**Nanobody design notes: DUF503 domain-containing protein**

Target, DUF503 domain-containing protein: MFELIIKAIEVQLFIFNAYSLKDKRSVVRSLIEKIKNRFNVSICETDNLSLWNKATIAIACVSNAAAHCDQIMDKVINFIDGDDRVEVTNISTIM
Starting nanobody, the first parent (both chains numbered sequentially): QVQLVESGGGLVQAGGSLRLSCAASGFTSEIILTAWYRQAPGKEREWVAAIRSDDGSTKYADSVKGRFTISRDNAKNTVYLQMNSLKPEDTAVYYCYVLSDGQYWGQGTQVTVSA

Backbone model:
Amino acid sequence: MFELIIKAIEVQLFIFNAYSLKDKRSVVRSLIEKIKNRFNVSICETDNLSLWNKATIAIACVSNAAAHCDQIMDKVINFIDGDDRVEVTNISTIM
Amino acid sequence: QVQLVESGGGLVQAGGSLRLSCAASGFTSEIILTAWYRQAPGKEREWVAAIRSDDGSTKYADSVKGRFTISRDNAKNTVYLQMNSLKPEDTAVYYCYVLSDGQYWGQGTQVTVSA
């Protein structure tokens, strides 16, 4: 029995020491690369805010089991929570 | 009108302690987090500590871990920064910051640590 599961979340971040777009890009790119290196997910920044200390990232997982996607998403969120440069301010399910 | 009022700053000798307070009023939206920032003369404002309003979890800059403690009293709508083992490099104006429907800053309180 094969099932295609696609799950995606949107994570809003506050960046504690960002005072310019350059500061934000540096932190967010670093975080995205760390996540890509550790987890089998698709990830990109989708920031529409004018504030330089806020960012939005989208994370997607593909699997044949919903529990597997949920476990990966929990691990990714925990990984972000452990990064002292940022604070998770909101998590939304996209799909 | 949103108002953030810091207090508790002053002059203290190295190794001493101070407790800063940030009293918040006038917020109509939920507060997401409260933080302390500091700015020494000629330097950029830098983050010190933060506490989440929803679960009370805290984060600290490496330079203050183990010495500073951020806490809150929800009944008084007040956030505290307990600063122990103070060093001359802690000398700065300390600002209260609140993230809610926008970003809000206090006026600042001076902390001076003498050698």

The structures and the effects on binding described here are all model predictions, and none has been tested in the lab.

Round 1. The replacement is L33E, in CDR1. In the parent, L33 rests against E87, a strand residue of the target. The effect of L33E on binding is predicted to be strongly negative, so the parent stays. The model no longer finds a placement for E33 that it trusts. A likely reason is charge: the replacement sets an acid where the parent has a greasy side chain beside the target's own acid, E87.

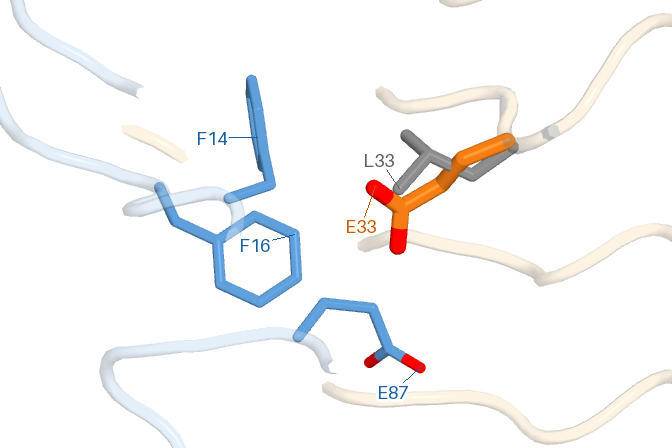
Close-up of L33E laid onto the parent's pose, with the old side chain in gray, the new one in orange and target residues F14, F16 and E87 in blue. These views use one predicted model apiece and draw its polar contacts as dashes; the discussion ignores those that don't recur across predictions.

Round 2. Three replacements come together: I32S and L33N in CDR1, and Y97S in CDR3. In the parent, I32 touches target T89, L33 touches E87 and Y97 lies against F14. The trio is likely a severe setback, by the model's estimate, and the parent is kept. None of the three new side chains has a reliable placement. All three are smaller or more polar than what they replace, which probably costs hydrophobic contact, but the round can't say which one matters most.

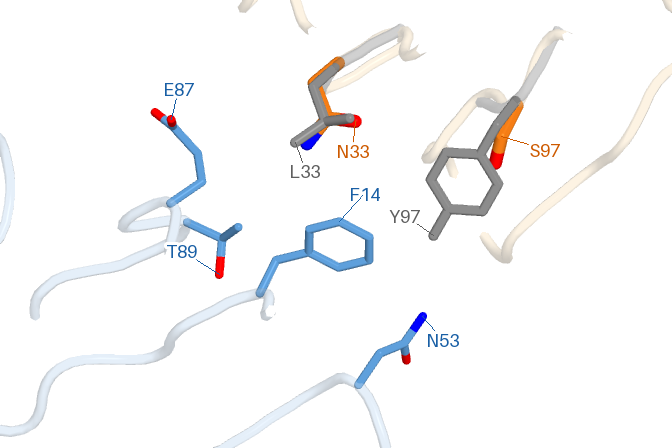
Close-up of L33N and Y97S laid onto the parent's pose, with target residues F14, N53, E87 and T89.

Round 3. L33N returns, now paired with R52L in CDR2. R52 does a lot in the parent: it forms a salt bridge with target E87, packs against it, and its side chain hydrogen-bonds to the backbone of V88. Binding verdict, L33N with R52L in the binder: predicted to be much worsened. The parent stands, and the model gives no dependable pose for either new residue. Leucine can't form a salt bridge or a hydrogen bond through its side chain, so losing the arginine probably hurts, though L33N may share the blame.

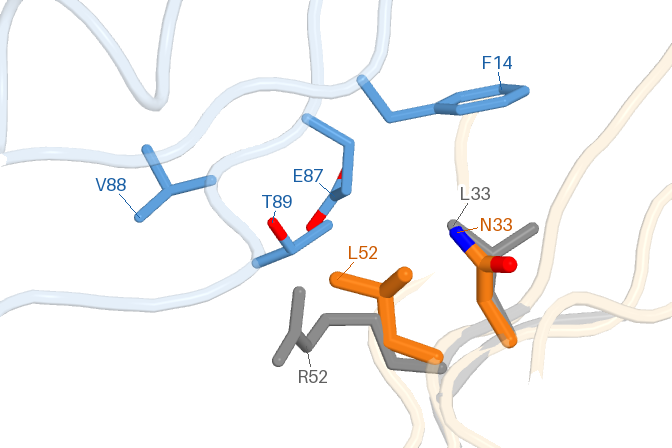
Close-up of R52L and L33N laid onto the parent's pose, with target residues F14, E87, V88 and T89.

Round 4. The replacements are L33F in CDR1 and G102D in CDR3. L33 touches only E87 on the target, and G102 has no lasting contact. The effect of L33F with G102D on binding is predicted to be positive, and the pair becomes the new parent. F33 now reaches target F14 and F16 as well as E87, while D102 still makes no steady contact. The larger aromatic ring plausibly adds hydrophobic contact, but the two replacements aren't separated here.

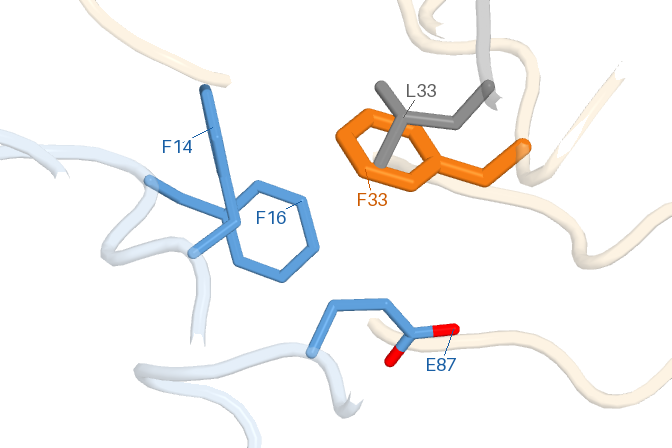
Close-up of L33F, with target residues F14, F16 and E87.

Round 5. The replacement is K59F, in CDR2. In the parent, the K59 side chain hydrogen-bonds to the backbone of target D81, D83 and V86, forms a salt bridge with E87 and packs against D83 and D84. K59F is likely a serious setback in the model's view, and K59 stays. F59 gets no trustworthy placement. Phenylalanine has neither the positive charge nor the hydrogen-bonding ability that K59 uses in this acidic patch, which probably explains the drop.

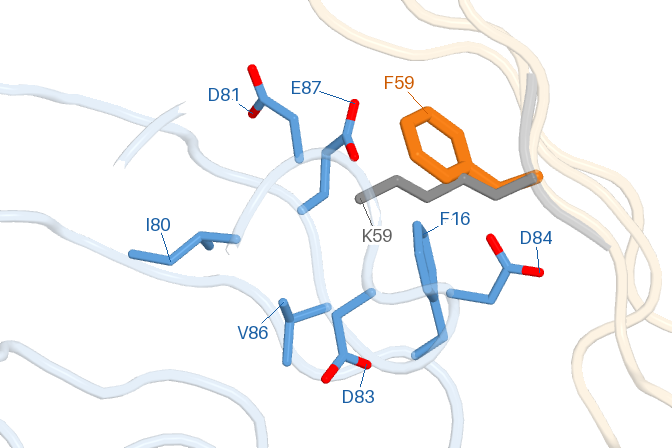
Close-up of K59F laid onto the parent's pose, with target residues F16, I80, D81, D83, D84, V86 and E87.

Round 6. The replacement is A50M, also in CDR2, where A50 makes a small contact with target F16. Binding verdict, A50M in the binder: predicted to be improved, so M50 joins the parent. M50 keeps the contact with F16 and adds one with E87. Elsewhere, W47 and K59 lose their packing on D84, and binder D62 comes close to D84, acid near acid. The longer hydrophobic side chain probably covers more of the target, enough to outweigh those changes.

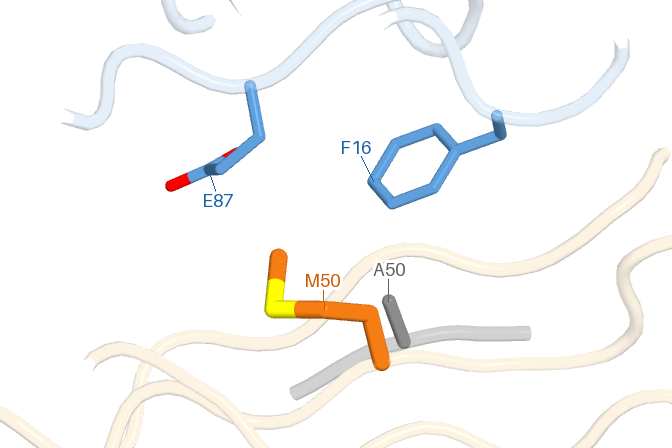
Close-up of A50M, with target residues F16 and E87.

Round 7. The replacement is Q103D, late in CDR3. Q103 hydrogen-bonds to target N53 in the parent. The effect of Q103D on binding is predicted to be neutral, and the parent is unchanged. D103 forms a salt bridge with K54 instead, but the bond to N53 goes, and L99 loses its contact with F14. The new charge pairing may simply be offset by what is lost.

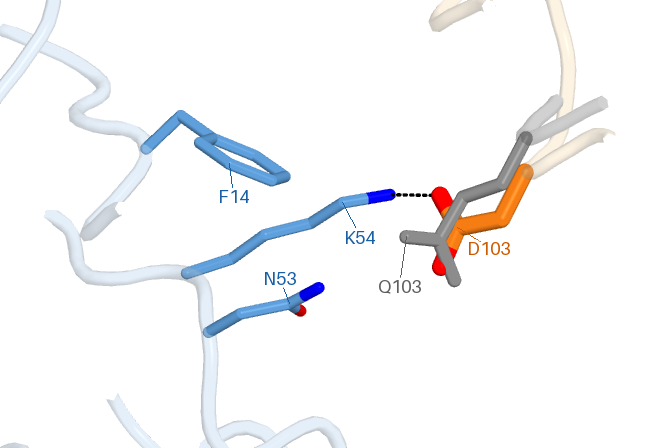
Close-up of Q103D, with target residues F14, N53 and K54.

Round 8. Two replacements, F33I in CDR1 and L99Q in CDR3, come together. F33 touches target F14, F16 and E87, and L99 touches F14. The pair is likely a large setback, according to the model, and is not carried forward. I33 meets F14 and T89, while Q99 hydrogen-bonds to the backbone of N53 and packs on K54. M50, Y97 and S100 also pick up contacts, but K59 loses its hydrogen bonds to the backbone of D81, D83 and V86. Those lost bonds may explain much of the drop, and either replacement could be behind them.

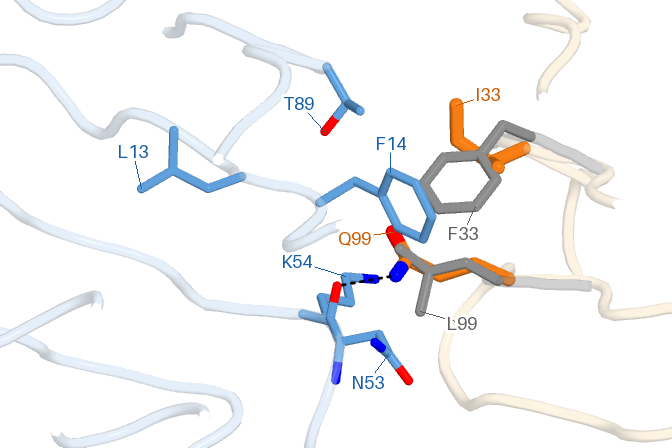
Close-up of F33I and L99Q, with the old binder laid onto the new pose and target residues L13, F14, N53, K54 and T89.

Round 9. The replacement is R52Y, at the CDR2 arginine that holds target E87 by a salt bridge and the V88 backbone by a hydrogen bond. Binding verdict, R52Y in the binder: predicted to be much worsened, so R52 stays. Y52 still packs on E87 and hydrogen-bonds to it, but the salt bridge and the bond to V88 are gone. I32 also leaves T89, and F33 keeps only F14. Tyrosine is large and polar but uncharged, which suggests that the positive charge matters here.

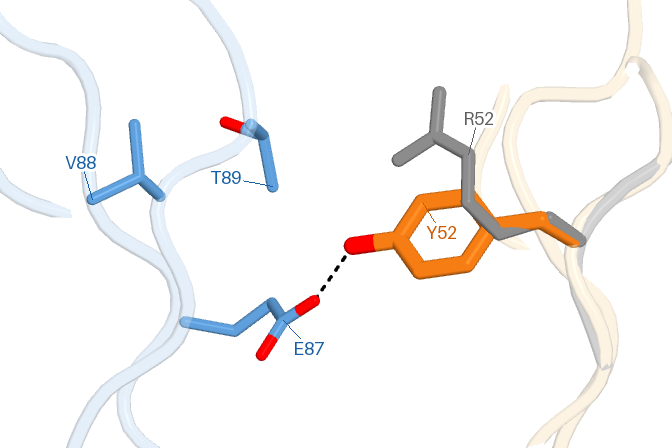
Close-up of R52Y, with the old binder laid onto the new pose and target residues E87, V88 and T89.

Round 10. Q103D is tried again, this time with E30P in CDR1. E30 has no steady contact with the target, and Q103 hydrogen-bonds to N53. The effect of E30P with Q103D on binding is predicted to be neutral, and the parent holds. P30 also stays clear of the target, while D103 again swaps the N53 bond for a salt bridge with K54. One polar contact replaces another, which fits the flat result.

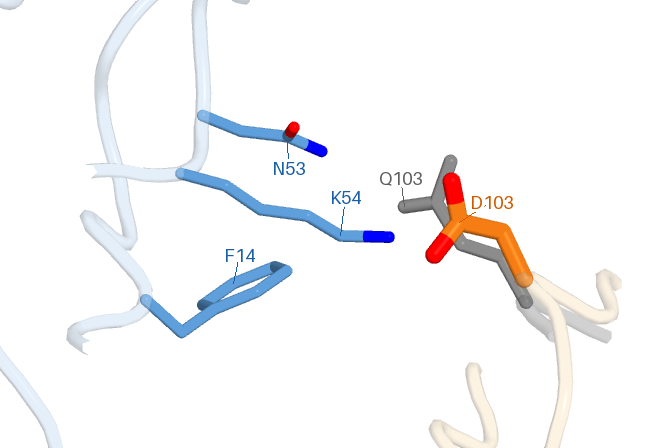
Close-up of Q103D, with target residues F14, N53 and K54.

Round 11. Three replacements arrive at once: I32T and F33W in CDR1, and K59N in CDR2. In the parent, I32 touches target T89, F33 touches F14, F16 and E87, and K59 has its hydrogen bonds to the D81, D83 and V86 backbone plus the salt bridge with E87. The trio is likely a severe setback on the model's reckoning, and the parent is kept. No new side chain can be placed with confidence. Asparagine lacks lysine's charge, a plausible cause, but nothing here isolates it from the other two changes.

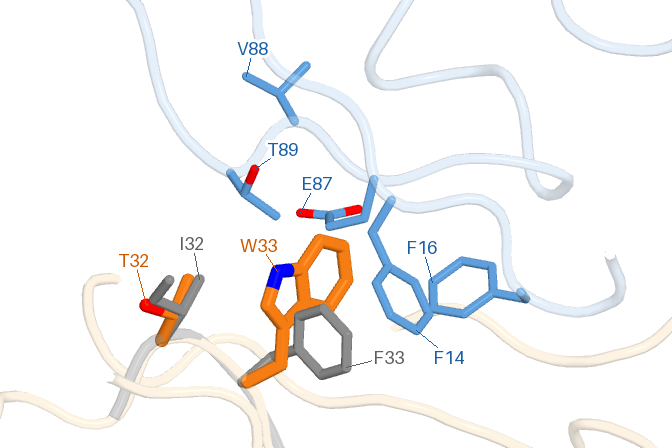
Close-up of F33W and I32T laid onto the parent's pose, with target residues F14, F16, E87, V88 and T89.

Round 12. All three replacements are in CDR3: Y97F, D101P and Q103D. Y97 lies against target F14, D101 has no steady contact, and Q103 hydrogen-bonds to N53. Binding verdict, Y97F, D101P and Q103D in the binder: predicted to be improved, and all three enter the parent. F97 keeps the contact with F14, P101 forms a hydrogen bond to K54 through its own backbone, and D103 now holds both N53 and K54. L99 gains a contact with T89. Since Q103D without the other two looked neutral, the gain probably depends on Y97F, D101P or the combination.

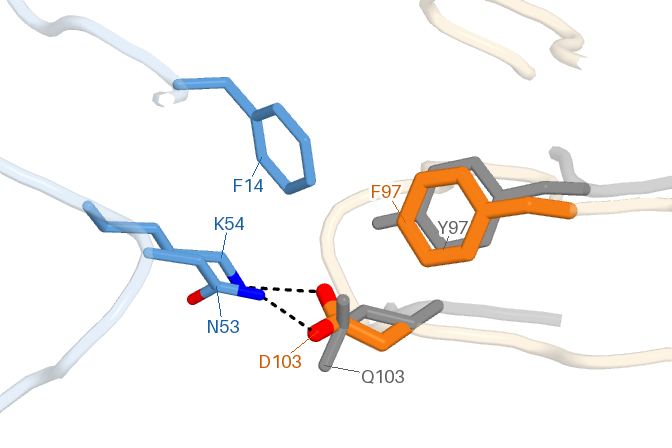
Close-up of Q103D and Y97F, with target residues F14, N53 and K54.

Round 13. F33I comes back, alone this time. F33 touches target F14, F16 and E87 in the parent. The effect of F33I on binding is predicted to be negative, and F33 stays. I33 keeps only F14, although K59 gains a contact with F16. Isoleucine is smaller and not aromatic, so it probably covers less of this surface.

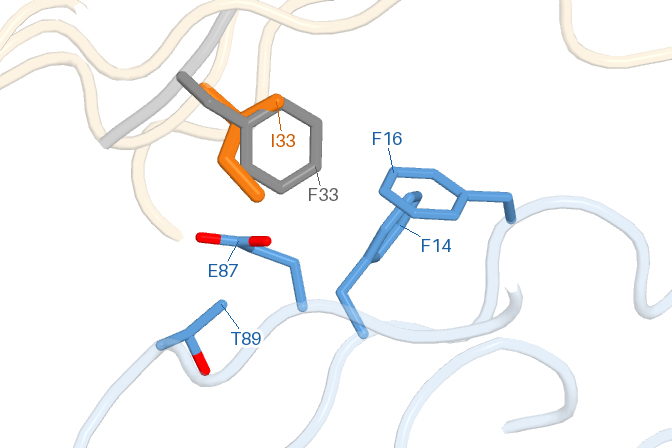
Close-up of F33I, with target residues F14, F16, E87 and T89.

Round 14. The replacements are F97G and D102S, both in CDR3. F97 packs against target F14, and D102 makes only a marginal contact with K54. The pair is likely a large setback, the model suggests, and the parent remains. Neither new residue holds a steady contact. I32 and L99 also lose T89, and D103 loses its bond to N53. Glycine has no side chain to cover F14, which is a likely part of the loss.

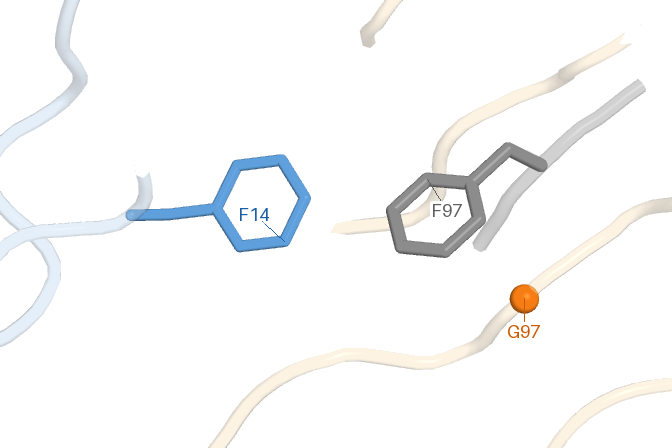
Close-up of F97G, with target residue F14.

Round 15. The replacement is F33V, at the CDR1 position that touches target F14, F16 and E87. Binding verdict, F33V in the binder: predicted to be much worsened, so F33 is retained. V33 manages only a glancing contact with E87, while K59 again gains F16. Valine is smaller still than isoleucine, and the deeper predicted loss fits a need for size here.

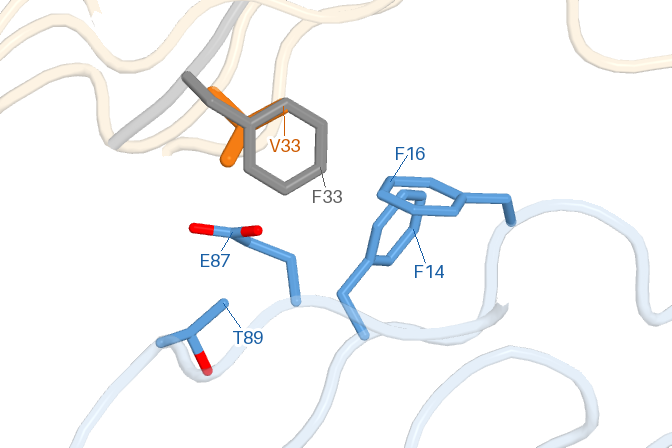
Close-up of F33V, with target residues F14, F16, E87 and T89.

Round 16. Three replacements are combined: R52T in CDR2, with F97W and P101E in CDR3. R52 holds target E87 and the V88 backbone, F97 covers F14, and the backbone of P101 hydrogen-bonds to K54. The effect of R52T, F97W and P101E on binding is predicted to be strongly negative, and none is kept. The model can't place any of the three reliably. Threonine is short and uncharged, so losing the R52 salt bridge is a reasonable suspect, but the CDR3 changes can't be cleared.

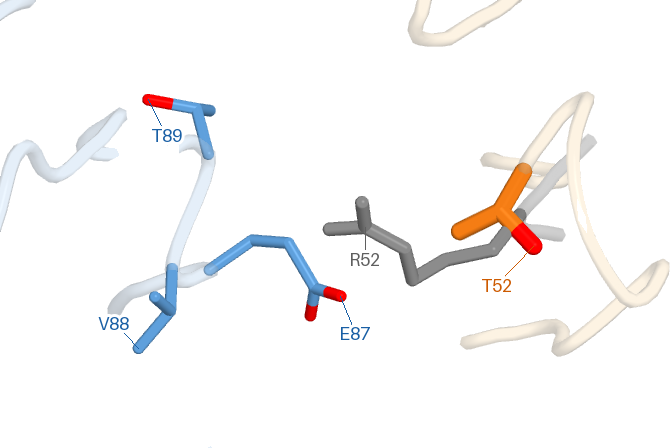
Close-up of R52T, with target residues E87, V88 and T89.

Round 17. The replacement is D102K, in CDR3, where D102 only grazes target K54. D102K is likely a wash, in the model's estimate, and the parent keeps D102. K102 has no lasting contact. Even a full reversal of charge changes little, presumably because the side chain does so little at the interface.

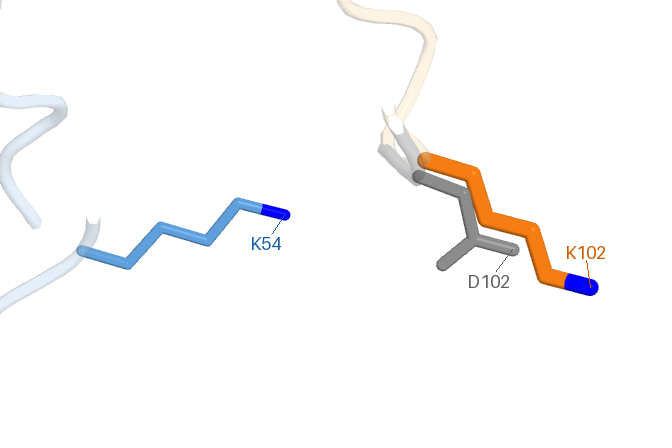
Close-up of D102K, with target residue K54.

Round 18. The replacements are M50V in CDR2 and F97N in CDR3. M50 touches target F16 and E87, and F97 touches F14. Binding verdict, M50V with F97N in the binder: predicted to be much worsened, and the parent stands. Neither new side chain has a believable placement. Valine is shorter than methionine and asparagine is polar, so both probably give up hydrophobic contact, in shares that can't be told apart.

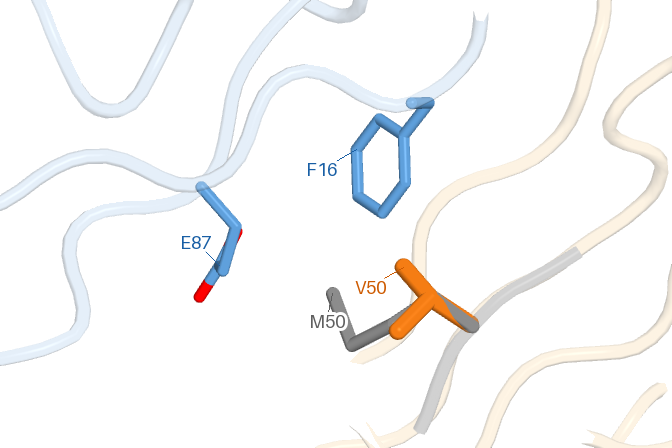
Close-up of M50V laid onto the parent's pose, with target residues F16 and E87.

Round 19. The replacements are F97Y and L99A, both in CDR3. F97 packs on target F14, and L99 touches F14 and T89. The effect of F97Y with L99A on binding is predicted to be negative, and the parent is unchanged. Y97 still covers F14 and F33 gains T89, but A99 reaches nothing steadily and D103 loses its bond to N53. Alanine's small side chain is the likelier weak point, though F97Y isn't tested alone.

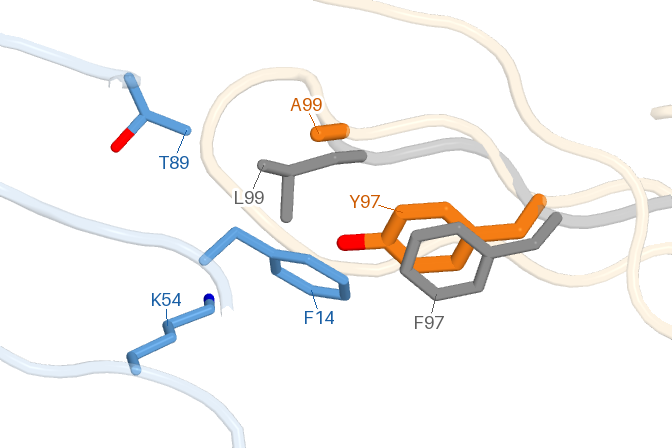
Close-up of L99A and F97Y, with target residues F14, K54 and T89.

The best design overall is the parent left by round 12. It carries L33F, A50M, Y97F, D101P, G102D and Q103D, and is predicted to bind far better than the starting nanobody.

Final design: QVQLVESGGGLVQAGGSLRLSCAASGFTSEIIFTAWYRQAPGKEREWVAMIRSDDGSTKYADSVKGRFTISRDNAKNTVYLQMNSLKPEDTAVYYCFVLSPDDYWGQGTQVTVSA

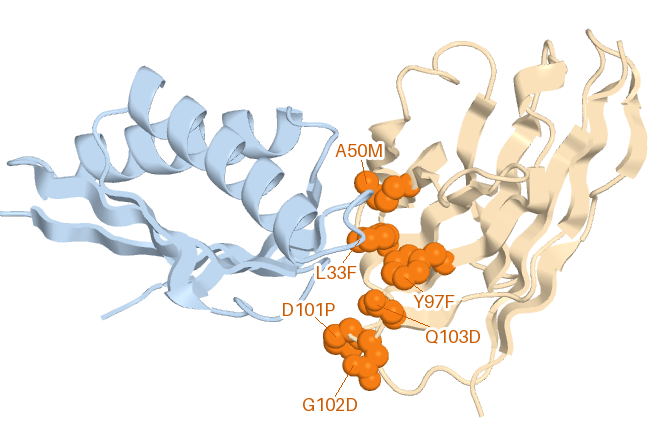
The whole final complex, with the target in pale blue, the binder in pale orange and the side chains that differ from the start as orange spheres.

What this target wants from a binder

The predictions favor a greasy center flanked by positive charge. Position 33 wants a large aromatic side chain: phenylalanine covers target F14, F16 and E87, isoleucine and valine fall short, and glutamate is heavily penalized. Tryptophan there remains unresolved, since it came with other changes. Position 50 gains from methionine, which reaches F16 and E87.

Positions 52 and 59 carry the polar side of the interface. Arginine at 52 and lysine at 59 pair with E87 and hydrogen-bond to the target's backbone, and every replacement tried at either one goes with a large predicted loss. R52Y and K59F show this on their own, so uncharged side chains are best avoided there.

In CDR3, position 97 appears to want an aromatic ring against F14, with phenylalanine or tyrosine both able to make the contact. Glycine, serine and asparagine all appear in much weaker designs, though never alone. Leucine at 99 looks worth keeping, with the same caution. Aspartate at 103 suits K54 but adds little without its neighboring changes, and position 102 tolerates either charge.